The nanobody in this run covers a mostly helical surface of a bacterial DUF721 domain-containing protein, where hydrophobic side chains lie among charged and polar ones. Nothing here is measured: the structures are predicted, and each reported effect reflects how a model rates the interface.

Target sequence: MKSKRKKTKGFDSLSDILPNVINTFRHSPDEKLLQVFEIWNQAVGESVSQNAQPSAFKGRLLLVEVNSSVWMHQLQFLKEDIIRKINETMEEEVVEDIKFKIGTP

Starting nanobody (VHH): QVQLVESGGGLVQPRGSLRLSCAASGFSIILSKVSWYRQAPGKEREMVSTIEVFFGSTNYSDSVKGRFTISRDNAKNTVYLHMNSLKPEDTAVYYCNADWGRRDPWGQGTQVTVSS

Folding the sequences together gives this model.
Amino acid sequence: MKSKRKKTKGFDSLSDILPNVINTFRHSPDEKLLQVFEIWNQAVGESVSQNAQPSAFKGRLLLVEVNSSVWMHQLQFLKEDIIRKINETMEEEVVEDIKFKIGTP
Amino acid sequence: QVQLVESGGGLVQPRGSLRLSCAASGFSIILSKVSWYRQAPGKEREMVSTIEVFFGSTNYSDSVKGRFTISRDNAKNTVYLHMNSLKPEDTAVYYCNADWGRRDPWGQGTQVTVSS
Repeated sequence: MKSKRKKTKGFDSLSDILPNVINTFRHSPDEKLLQVFEIWNQAVGESVSQNAQPSAFKGRLLLVEVNSSVWMHQLQFLKEDIIRKINETMEEEVVEDIKFKIGTP
Repeated sequence: QVQLVESGGGLVQPRGSLRLSCAASGFSIILSKVSWYRQAPGKEREMVSTIEVFFGSTNYSDSVKGRFTISRDNAKNTVYLHMNSLKPEDTAVYYCNADWGRRDPWGQGTQVTVSS
């Protein structure tokens, strides 16, 4: 659900009371991973998404499984662009770095 | 300050050629799908061509297949539309668009006029 401009209310409000705790709770790694899964195809395009999938967050490190070393090399060159596009799509700095790992079929 | 700037439009004779440029600033288009659209006077905006920039997968509307070619130059953060065998019905303002985050930036457009 997308709130509009600062009209959010309710609970002890989401953003500023205890920034680290509130951000951790509202933006838990599991919830953020699901959100990244939802936008992944848009962020990297269909060709990449068929060959690479996010698998986990460790903090703000996104783990991405890739199906071949050729794709891993290509995606390493795109790492900063992928991070930027994810964060822009999420409207939040959710990913600081990506680690690519080859997944076996 | 995500921005796209189209350029390269102008007046050209029928069967002539023209190259439009769509240059991005404030973001990299390499992971984007960039599309060219056009809008002729009194008509709806229509898709002309699209490219997935990194992989080069392209698509074209039936009205331009075989005459137009979309391409990219990743080092210049730019997509091109090469228009050949131009016809008067190609006269329109041409716009590029990129899918970037939640804002799909559009340029201001560049006029292409094919005179008889």

Residues are numbered sequentially along each chain, not by an antibody scheme. All substitutions are in the nanobody, which the model initially cannot place on the target with confidence.

## Step 1: L31P

L31P, in CDR1, is expected to hurt. Proline restricts the backbone and removes its amide hydrogen, but neither version docks reliably, so contacts cannot explain the result. Leu31 stays.

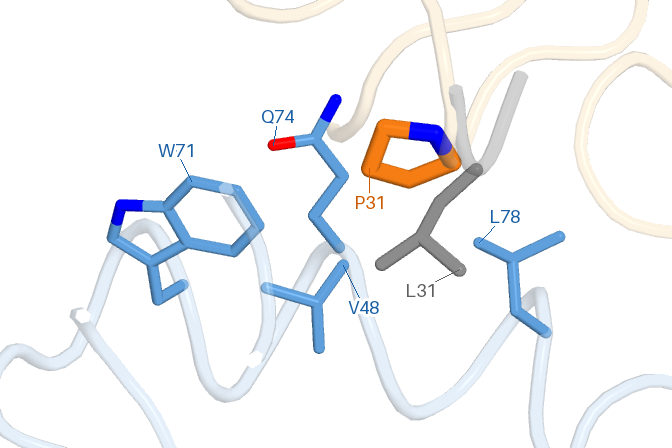
L31P near target Val48, Trp71, Gln74 and Leu78, with the old binder overlaid on the new pose; the old side chain is gray, the new one orange and the target's residues blue. Each close-up shows one of several predicted models, with close polar atoms joined by dashes; only those that persist from model to model count as bonds in the text.

## Step 2: R103I

Exchanging a positive CDR3 side chain for a branched hydrophobic one, R103I, is also expected to hurt. The placement remains uncertain, leaving no dependable contacts to compare, and the starting design is kept.

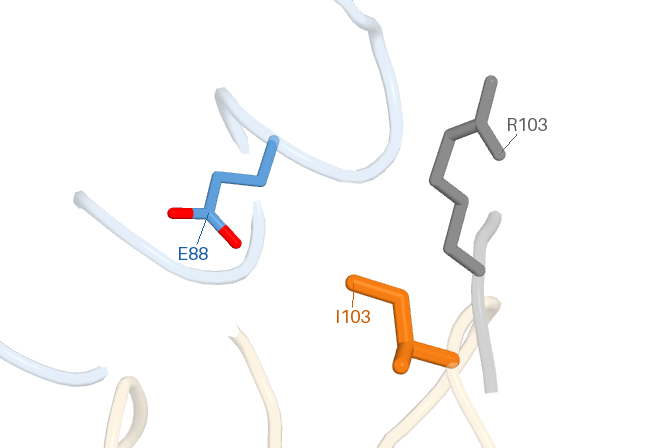
R103I beside target Glu88.

## Step 3: K33Y

K33Y is expected to help a great deal. The nanobody now has a credible pose, in which its Tyr33 in CDR1 hydrogen-bonds to the backbone of the target's Glu46. A rigid ring with a polar tip may locate the loop better than flexible lysine does. This becomes the best design so far.

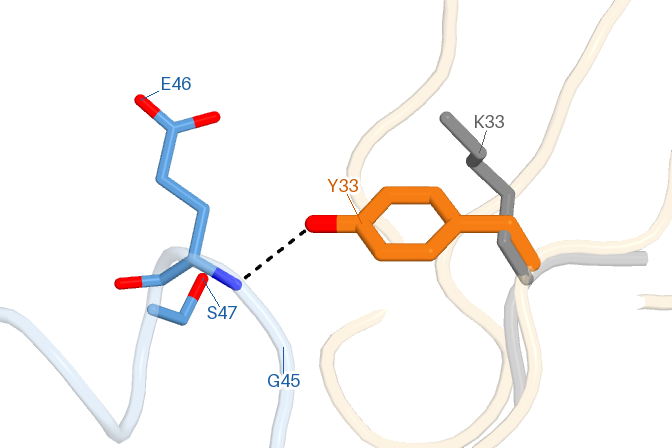
K33Y with target Gly45, Glu46 and Ser47.

## Step 4: S32R, E52D, R103Y

Together, S32R, E52D and R103Y are expected to hurt badly. Beforehand, the nanobody's Ser32 grazes target Lys85, Glu52 hydrogen-bonds to target Ser47 and its backbone, and Arg103 forms a salt bridge with target Glu88. Afterwards there is no reliable pose. Shorter reach at 52, a lost positive charge at 103 or a new one near Lys85 could each contribute. None is kept.

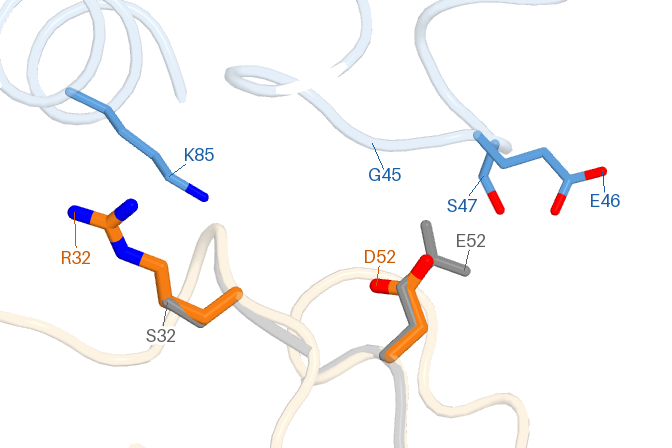
E52D and S32R, overlaid on the earlier pose, with target Gly45, Glu46, Ser47 and Lys85.

## Step 5: F55D

F55D, in CDR2, is expected to help. The nanobody's Phe55 lies against target Ser47, Val48 and Trp71, whereas Asp55 touches only Ser47.

The neighbours rearrange too. The nanobody's Phe54 leaves target Phe77 and gains Val48, Glu52 gives up a hydrogen bond to target Ser47 and gains one to the Glu46 backbone, and Leu31 leaves target Leu78. The backbone of its Gly26 also bonds to target Arg84. Removing one of two adjacent rings may let the other settle better. Asp55 is carried forward.

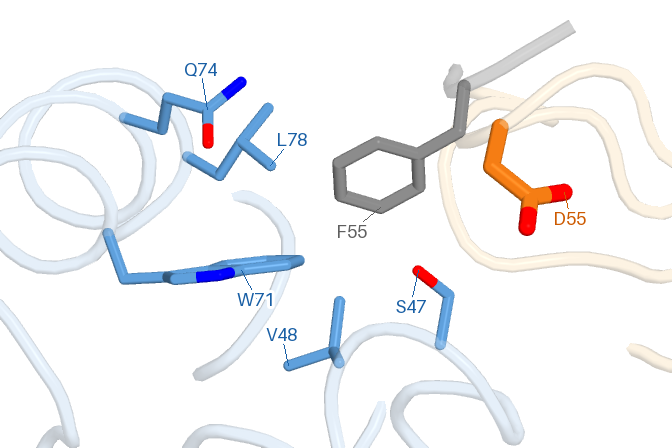
F55D with target Ser47, Val48, Trp71, Gln74 and Leu78.

## Step 6: I30V, V53P, F54L

The combination of I30V, V53P and F54L is expected to help greatly. In CDR1, Val30 keeps isoleucine's contact with target Leu78 but not with Asp81. In CDR2, Pro53 rests against target Ala43, Val44 and Gly45, where valine had no consistent contact. The nanobody's Leu54 meets target Val44 and Val48, while phenylalanine spanned Ser47, Val48, Trp71 and Leu78.

Elsewhere, the nanobody's Ser28 touches and hydrogen-bonds to target Asp81, and Tyr33 reaches target Gln42. Target Glu88 loses its packing with the nanobody's Trp100 and its salt bridge with Arg103. Compact hydrophobic residues plausibly fit this surface more closely, though no single substitution can take the credit. All three enter the best design so far.

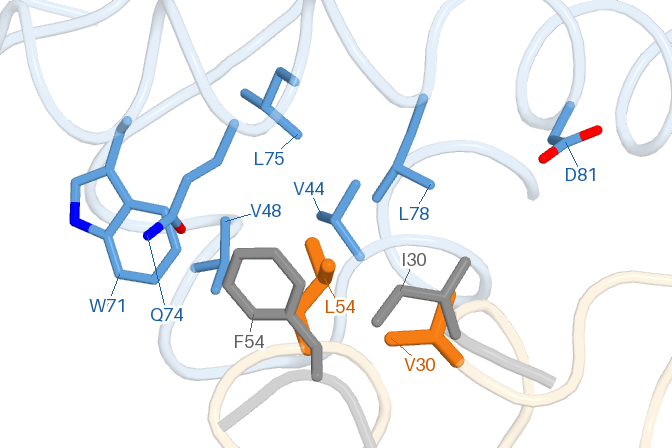
F54L and I30V with target Val44, Val48, Trp71, Leu78 and Asp81.

## Step 7: G101P

A large setback is expected from G101P. The nanobody's Gly101 only brushes target Glu88 and Thr89, while proline presses against both and Lys85. The added contact is no gain, perhaps because this part of CDR3 needs little bulk or a backbone shape that proline forbids. Glycine stays.

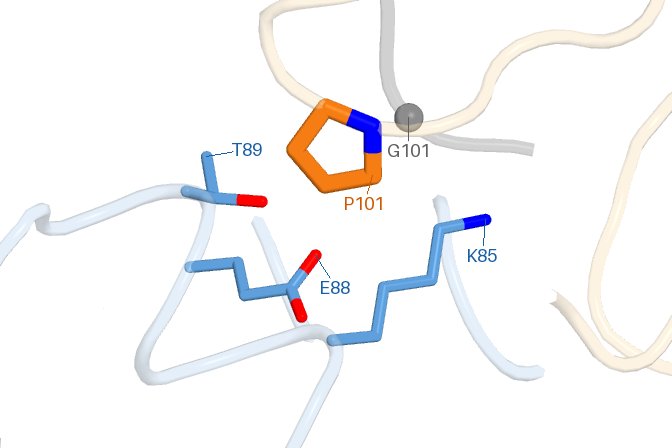
G101P with target Lys85, Glu88 and Thr89.

## Step 8: S28R, G101S, R102K

S28R, G101S and R102K together are expected to make little difference. The nanobody's Arg28 replaces serine's hydrogen bond to target Asp81 with a salt bridge, and Ser101 is as lightly engaged as glycine. Its Lys102 merely skims target Thr89, giving up arginine's bond to that backbone and its packing and salt bridge with target Glu91. A gain may be offsetting a loss, or each change may matter little. The best design so far is unchanged.

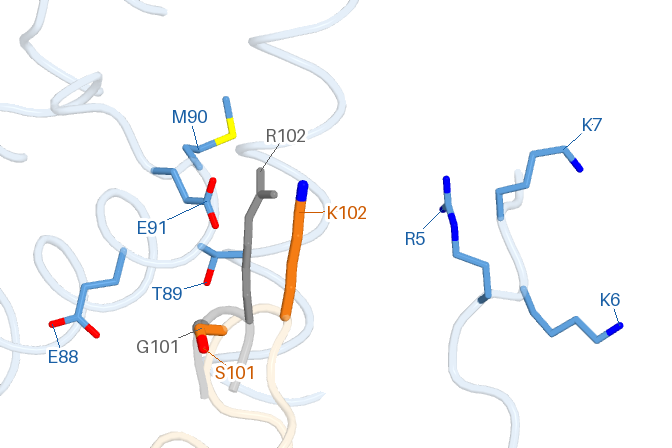
R102K and G101S with target Glu88, Thr89, Met90 and Glu91.

## Step 9: P53L, L54H, D55Y

Rewriting CDR2 with P53L, L54H and D55Y is expected to hurt severely. The nanobody's Pro53 and Leu54 had covered target Ala43 to Gly45 and Val48, and Asp55 had hydrogen-bonded to target Ser47. The variant has no trustworthy placement and is dropped. It loses proline's rigidity, makes 54 more polar and restores a ring at 55, any of which might spoil the fit.

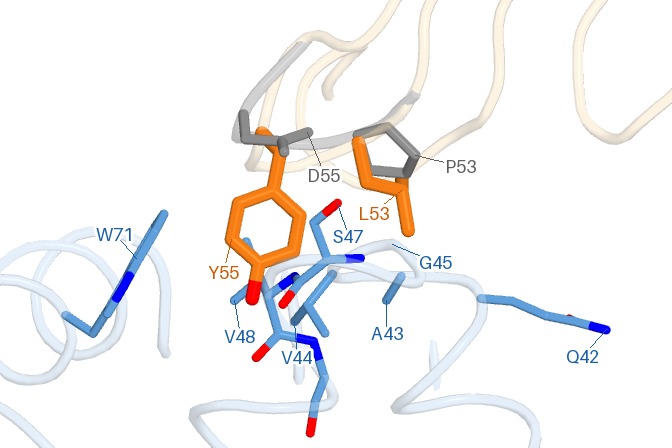
D55Y and P53L, overlaid on the earlier pose, with target Ala43, Val44, Gly45, Ser47 and Trp71.

## Step 10: V30M, L31R, W100D

V30M, L31R and W100D are jointly expected to do substantial harm. In the best design so far, Val30 touches target Leu78, and Leu31 lies against target Asp81 and Ile82, with a backbone hydrogen bond to Lys85. The nanobody's Trp100 rests on target Arg84 and Lys85 and hydrogen-bonds to Glu88. The variant cannot be docked with confidence, possibly because two large hydrophobic side chains become charged. It is set aside.

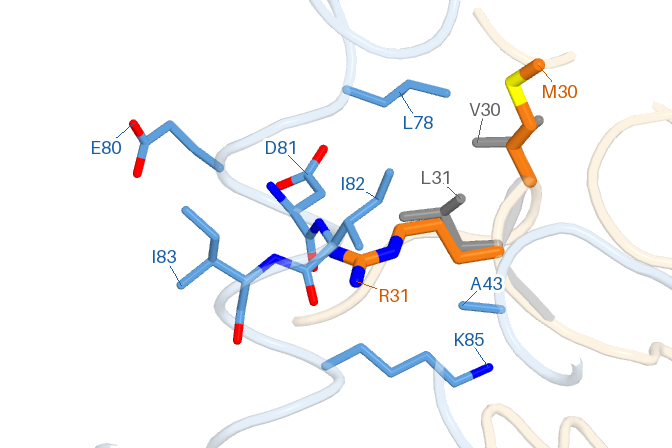
L31R and V30M, overlaid on the earlier pose, with target Leu78, Asp81, Ile82 and Lys85.

## Step 11: S28V, V30A, L31T

Changing CDR1 through S28V, V30A and L31T is expected to hurt heavily. Valine lacks the hydroxyl that the nanobody's Ser28 offers target Asp81, and alanine and threonine present less hydrophobic surface to target Leu78 and Ile82. These are likely explanations only, since the model no longer finds a dependable pose. The earlier loop stays.

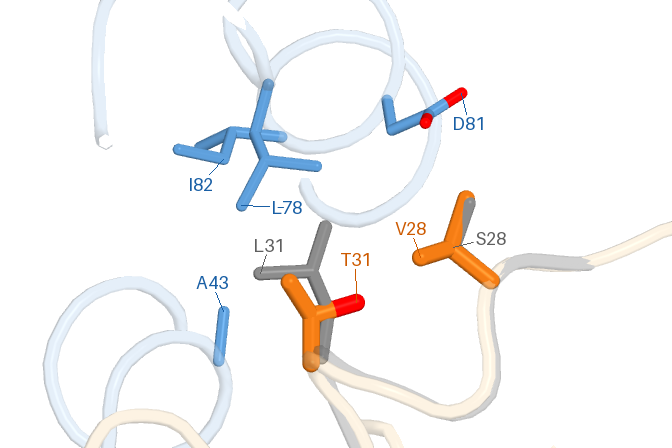
L31T and S28V, overlaid on the earlier pose, with target Ala43, Leu78, Asp81 and Ile82.

## Step 12: G101E

On its own, G101E is expected to hurt a great deal. Where glycine made only glancing contact, the nanobody now puts a negative charge close to target Glu88, and its Trp100 loses contact with target Arg84. Repulsion probably adds to the cost of a larger side chain, and Gly101 is retained.

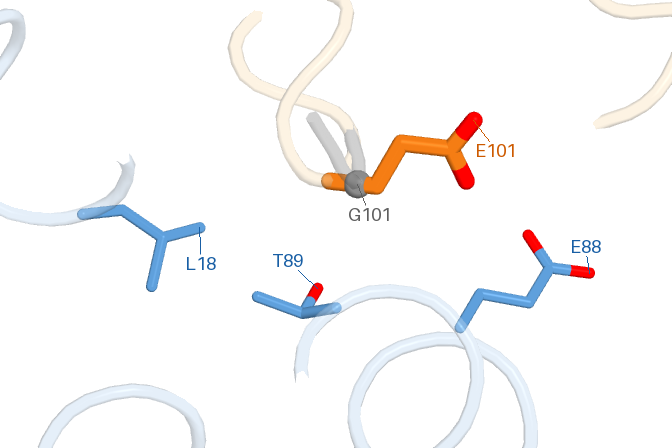
G101E, with the old binder overlaid on the new pose, and target Leu18, Glu88 and Thr89.

## Step 13: L54Y

L54Y is expected to hurt sharply. The nanobody's residue 54 leaves target Val44 and Val48 for Leu78, and the pose shifts. Its Val30 loses target Leu78, and Tyr33 stops packing against target Gln42 and Gly45. The ring seems too bulky for the spot leucine occupies, displacing CDR1 as well. Leu54 stays.

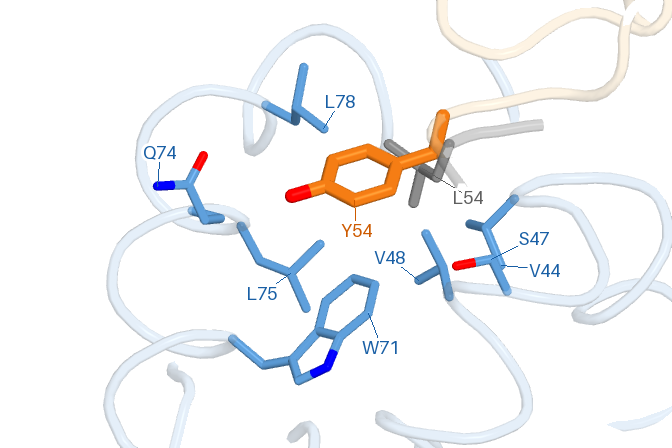
L54Y with target Val44, Val48, Trp71 and Leu78.

## Step 14: G101Q

G101Q is expected to hurt, though less than G101E. Glutamine makes a hydrogen bond to target Glu88 that glycine lacks, but the nanobody's Ser28, Val30 and Trp100 lose their packing against target Asp81, Leu78 and Arg84, respectively. Since even this neutral side chain costs something, size probably matters alongside charge. Glycine is kept.

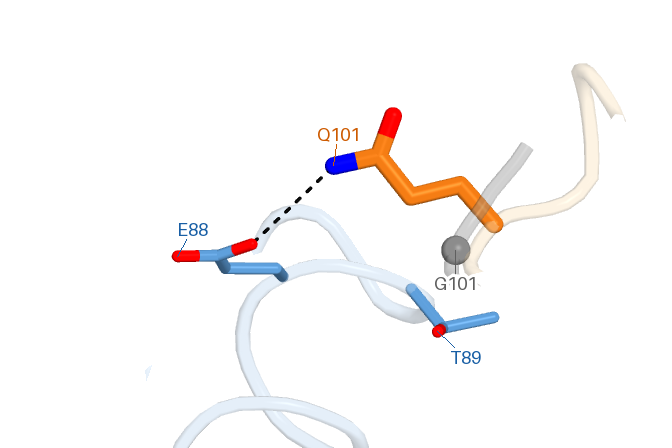
G101Q with target Glu88 and Thr89.

## Step 15: L31R, P53L, D55N

Combining L31R, P53L and D55N is expected to be very damaging. The nanobody residues replaced had engaged target Asp81, Ile82 and Lys85 from CDR1, and Ala43 to Gly45 and Ser47 from CDR2. No convincing pose remains, and the variant is discarded. L31R and P53L each appeared in an earlier unfavorable combination, which casts suspicion on them without isolating either.

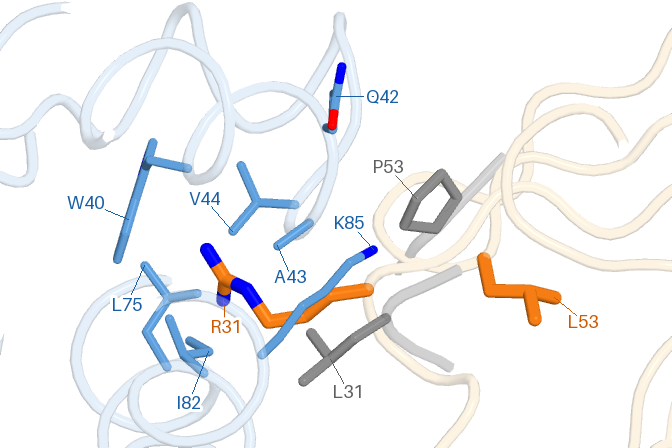
L31R and P53L, overlaid on the earlier pose, with target Ala43, Val44, Ile82 and Lys85.

## Step 16: L54N, D55G, D99N

L54N, D55G and D99N are expected to hurt greatly as a set. They put a polar group where the nanobody met target Val44 and Val48, remove the side chain facing target Ser47, and neutralize the nanobody's Asp99, which had a salt bridge and a backbone hydrogen bond with target Lys85. The placement becomes uncertain, the causes cannot be separated, and none is adopted.

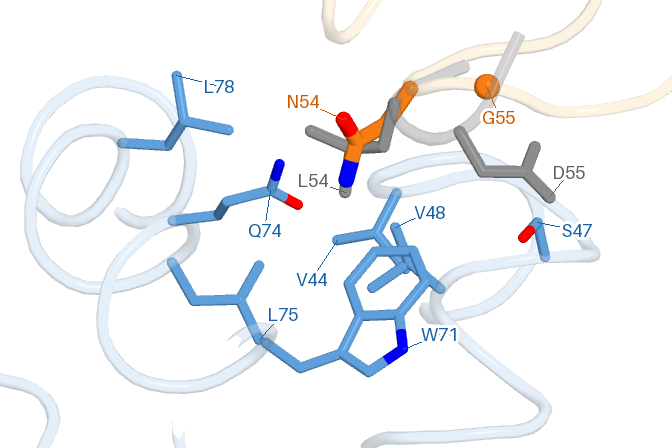
L54N and D55G with target Val44, Ser47, Val48 and Trp71.

## Step 17: D99T

D99T alone is expected to hurt badly. Both of the nanobody's Asp99 interactions with target Lys85 disappear, threonine finds no lasting partner, and the nanobody takes a different pose. This suggests the charge pair helps hold CDR3 in place, so Asp99 stays.

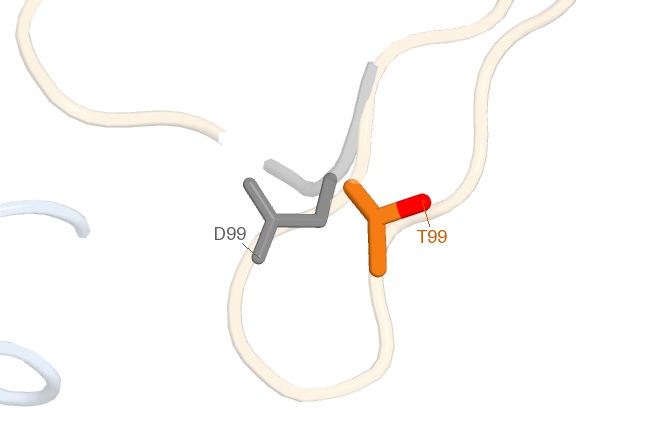
D99T, with the old binder overlaid on the new pose and no target residue close enough to be drawn.

## Step 18: D55Q

D55Q is expected to leave things about the same. The nanobody's Gln55 touches target Ser47 and Trp71 but lacks aspartate's hydrogen bond to Ser47, and its Glu52 loses the bond to the target's Glu46 backbone. A negative charge at 55 appears dispensable, but with no clear gain, Asp55 remains.

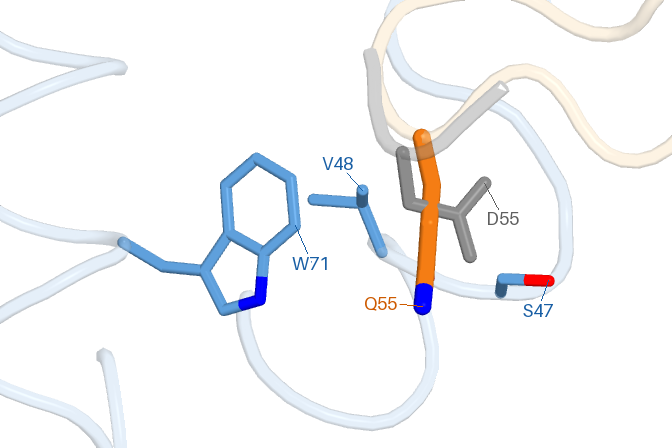
D55Q with target Ser47, Val48 and Trp71.

## Step 19: S28H, R102E, D104E

With S28H, R102E and D104E, the expected harm is large. The nanobody adopts another pose: its residue 28 moves from target Asp81 to Val70, Trp71 and Gln74, and residue 102 from target Thr89 and Glu91 to His73 and Phe77. Position 104 has no persistent contact either way. Reversing the charge that faced Glu91 is a plausible cause, but it is not tested alone. The variant is not kept.

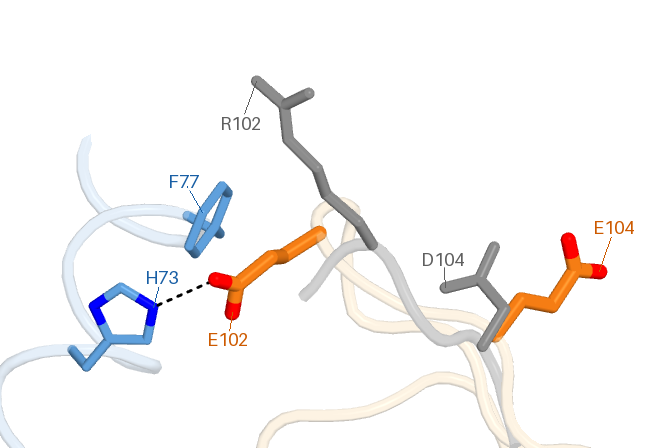
R102E and D104E, with the old binder overlaid on the new pose, and target His73 and Phe77.

## What this target favors

The best design overall comes from step 6 and carries I30V, K33Y, V53P, F54L and F55D. Its interface is confidently modelled and is predicted to be far better than that of the start.

Final nanobody: QVQLVESGGGLVQPRGSLRLSCAASGFSIVLSYVSWYRQAPGKEREMVSTIEPLDGSTNYSDSVKGRFTISRDNAKNTVYLHMNSLKPEDTAVYYCNADWGRRDPWGQGTQVTVSS

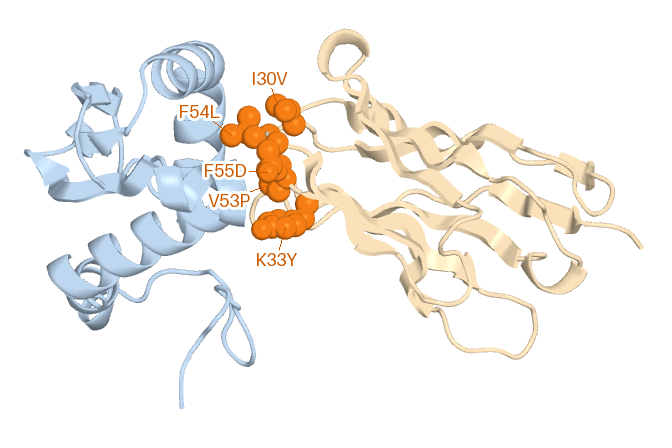
The final complex, with the target pale blue, the binder pale orange and side chains that differ from the start as orange spheres.

Along the target's Gln42 to Val48, the predictions favor a nanobody with tyrosine at 33, compact hydrophobic residues such as Pro53 and Leu54, and a polar residue at 55, either aspartate or glutamine. Along the target's Leu78 to Glu91, they favor aliphatic side chains at nanobody positions 30 and 31, a hydrogen-bond donor at 28 facing target Asp81, and aspartate at 99 paired with target Lys85. The nanobody's Trp100 and Arg102 extend this contact, with Gly101 leaving room between them.

The evidence is clearest for Tyr33, Leu54, Asp55, Asp99 and Gly101 in the nanobody, each tested by single substitutions. The predictions argue against aromatic bulk at 54 or 55, loss of the acid at 99, and proline or a long side chain at 101, especially a negative one beside target Glu88. A new contact can come with a poorer interface when it disturbs those already in place.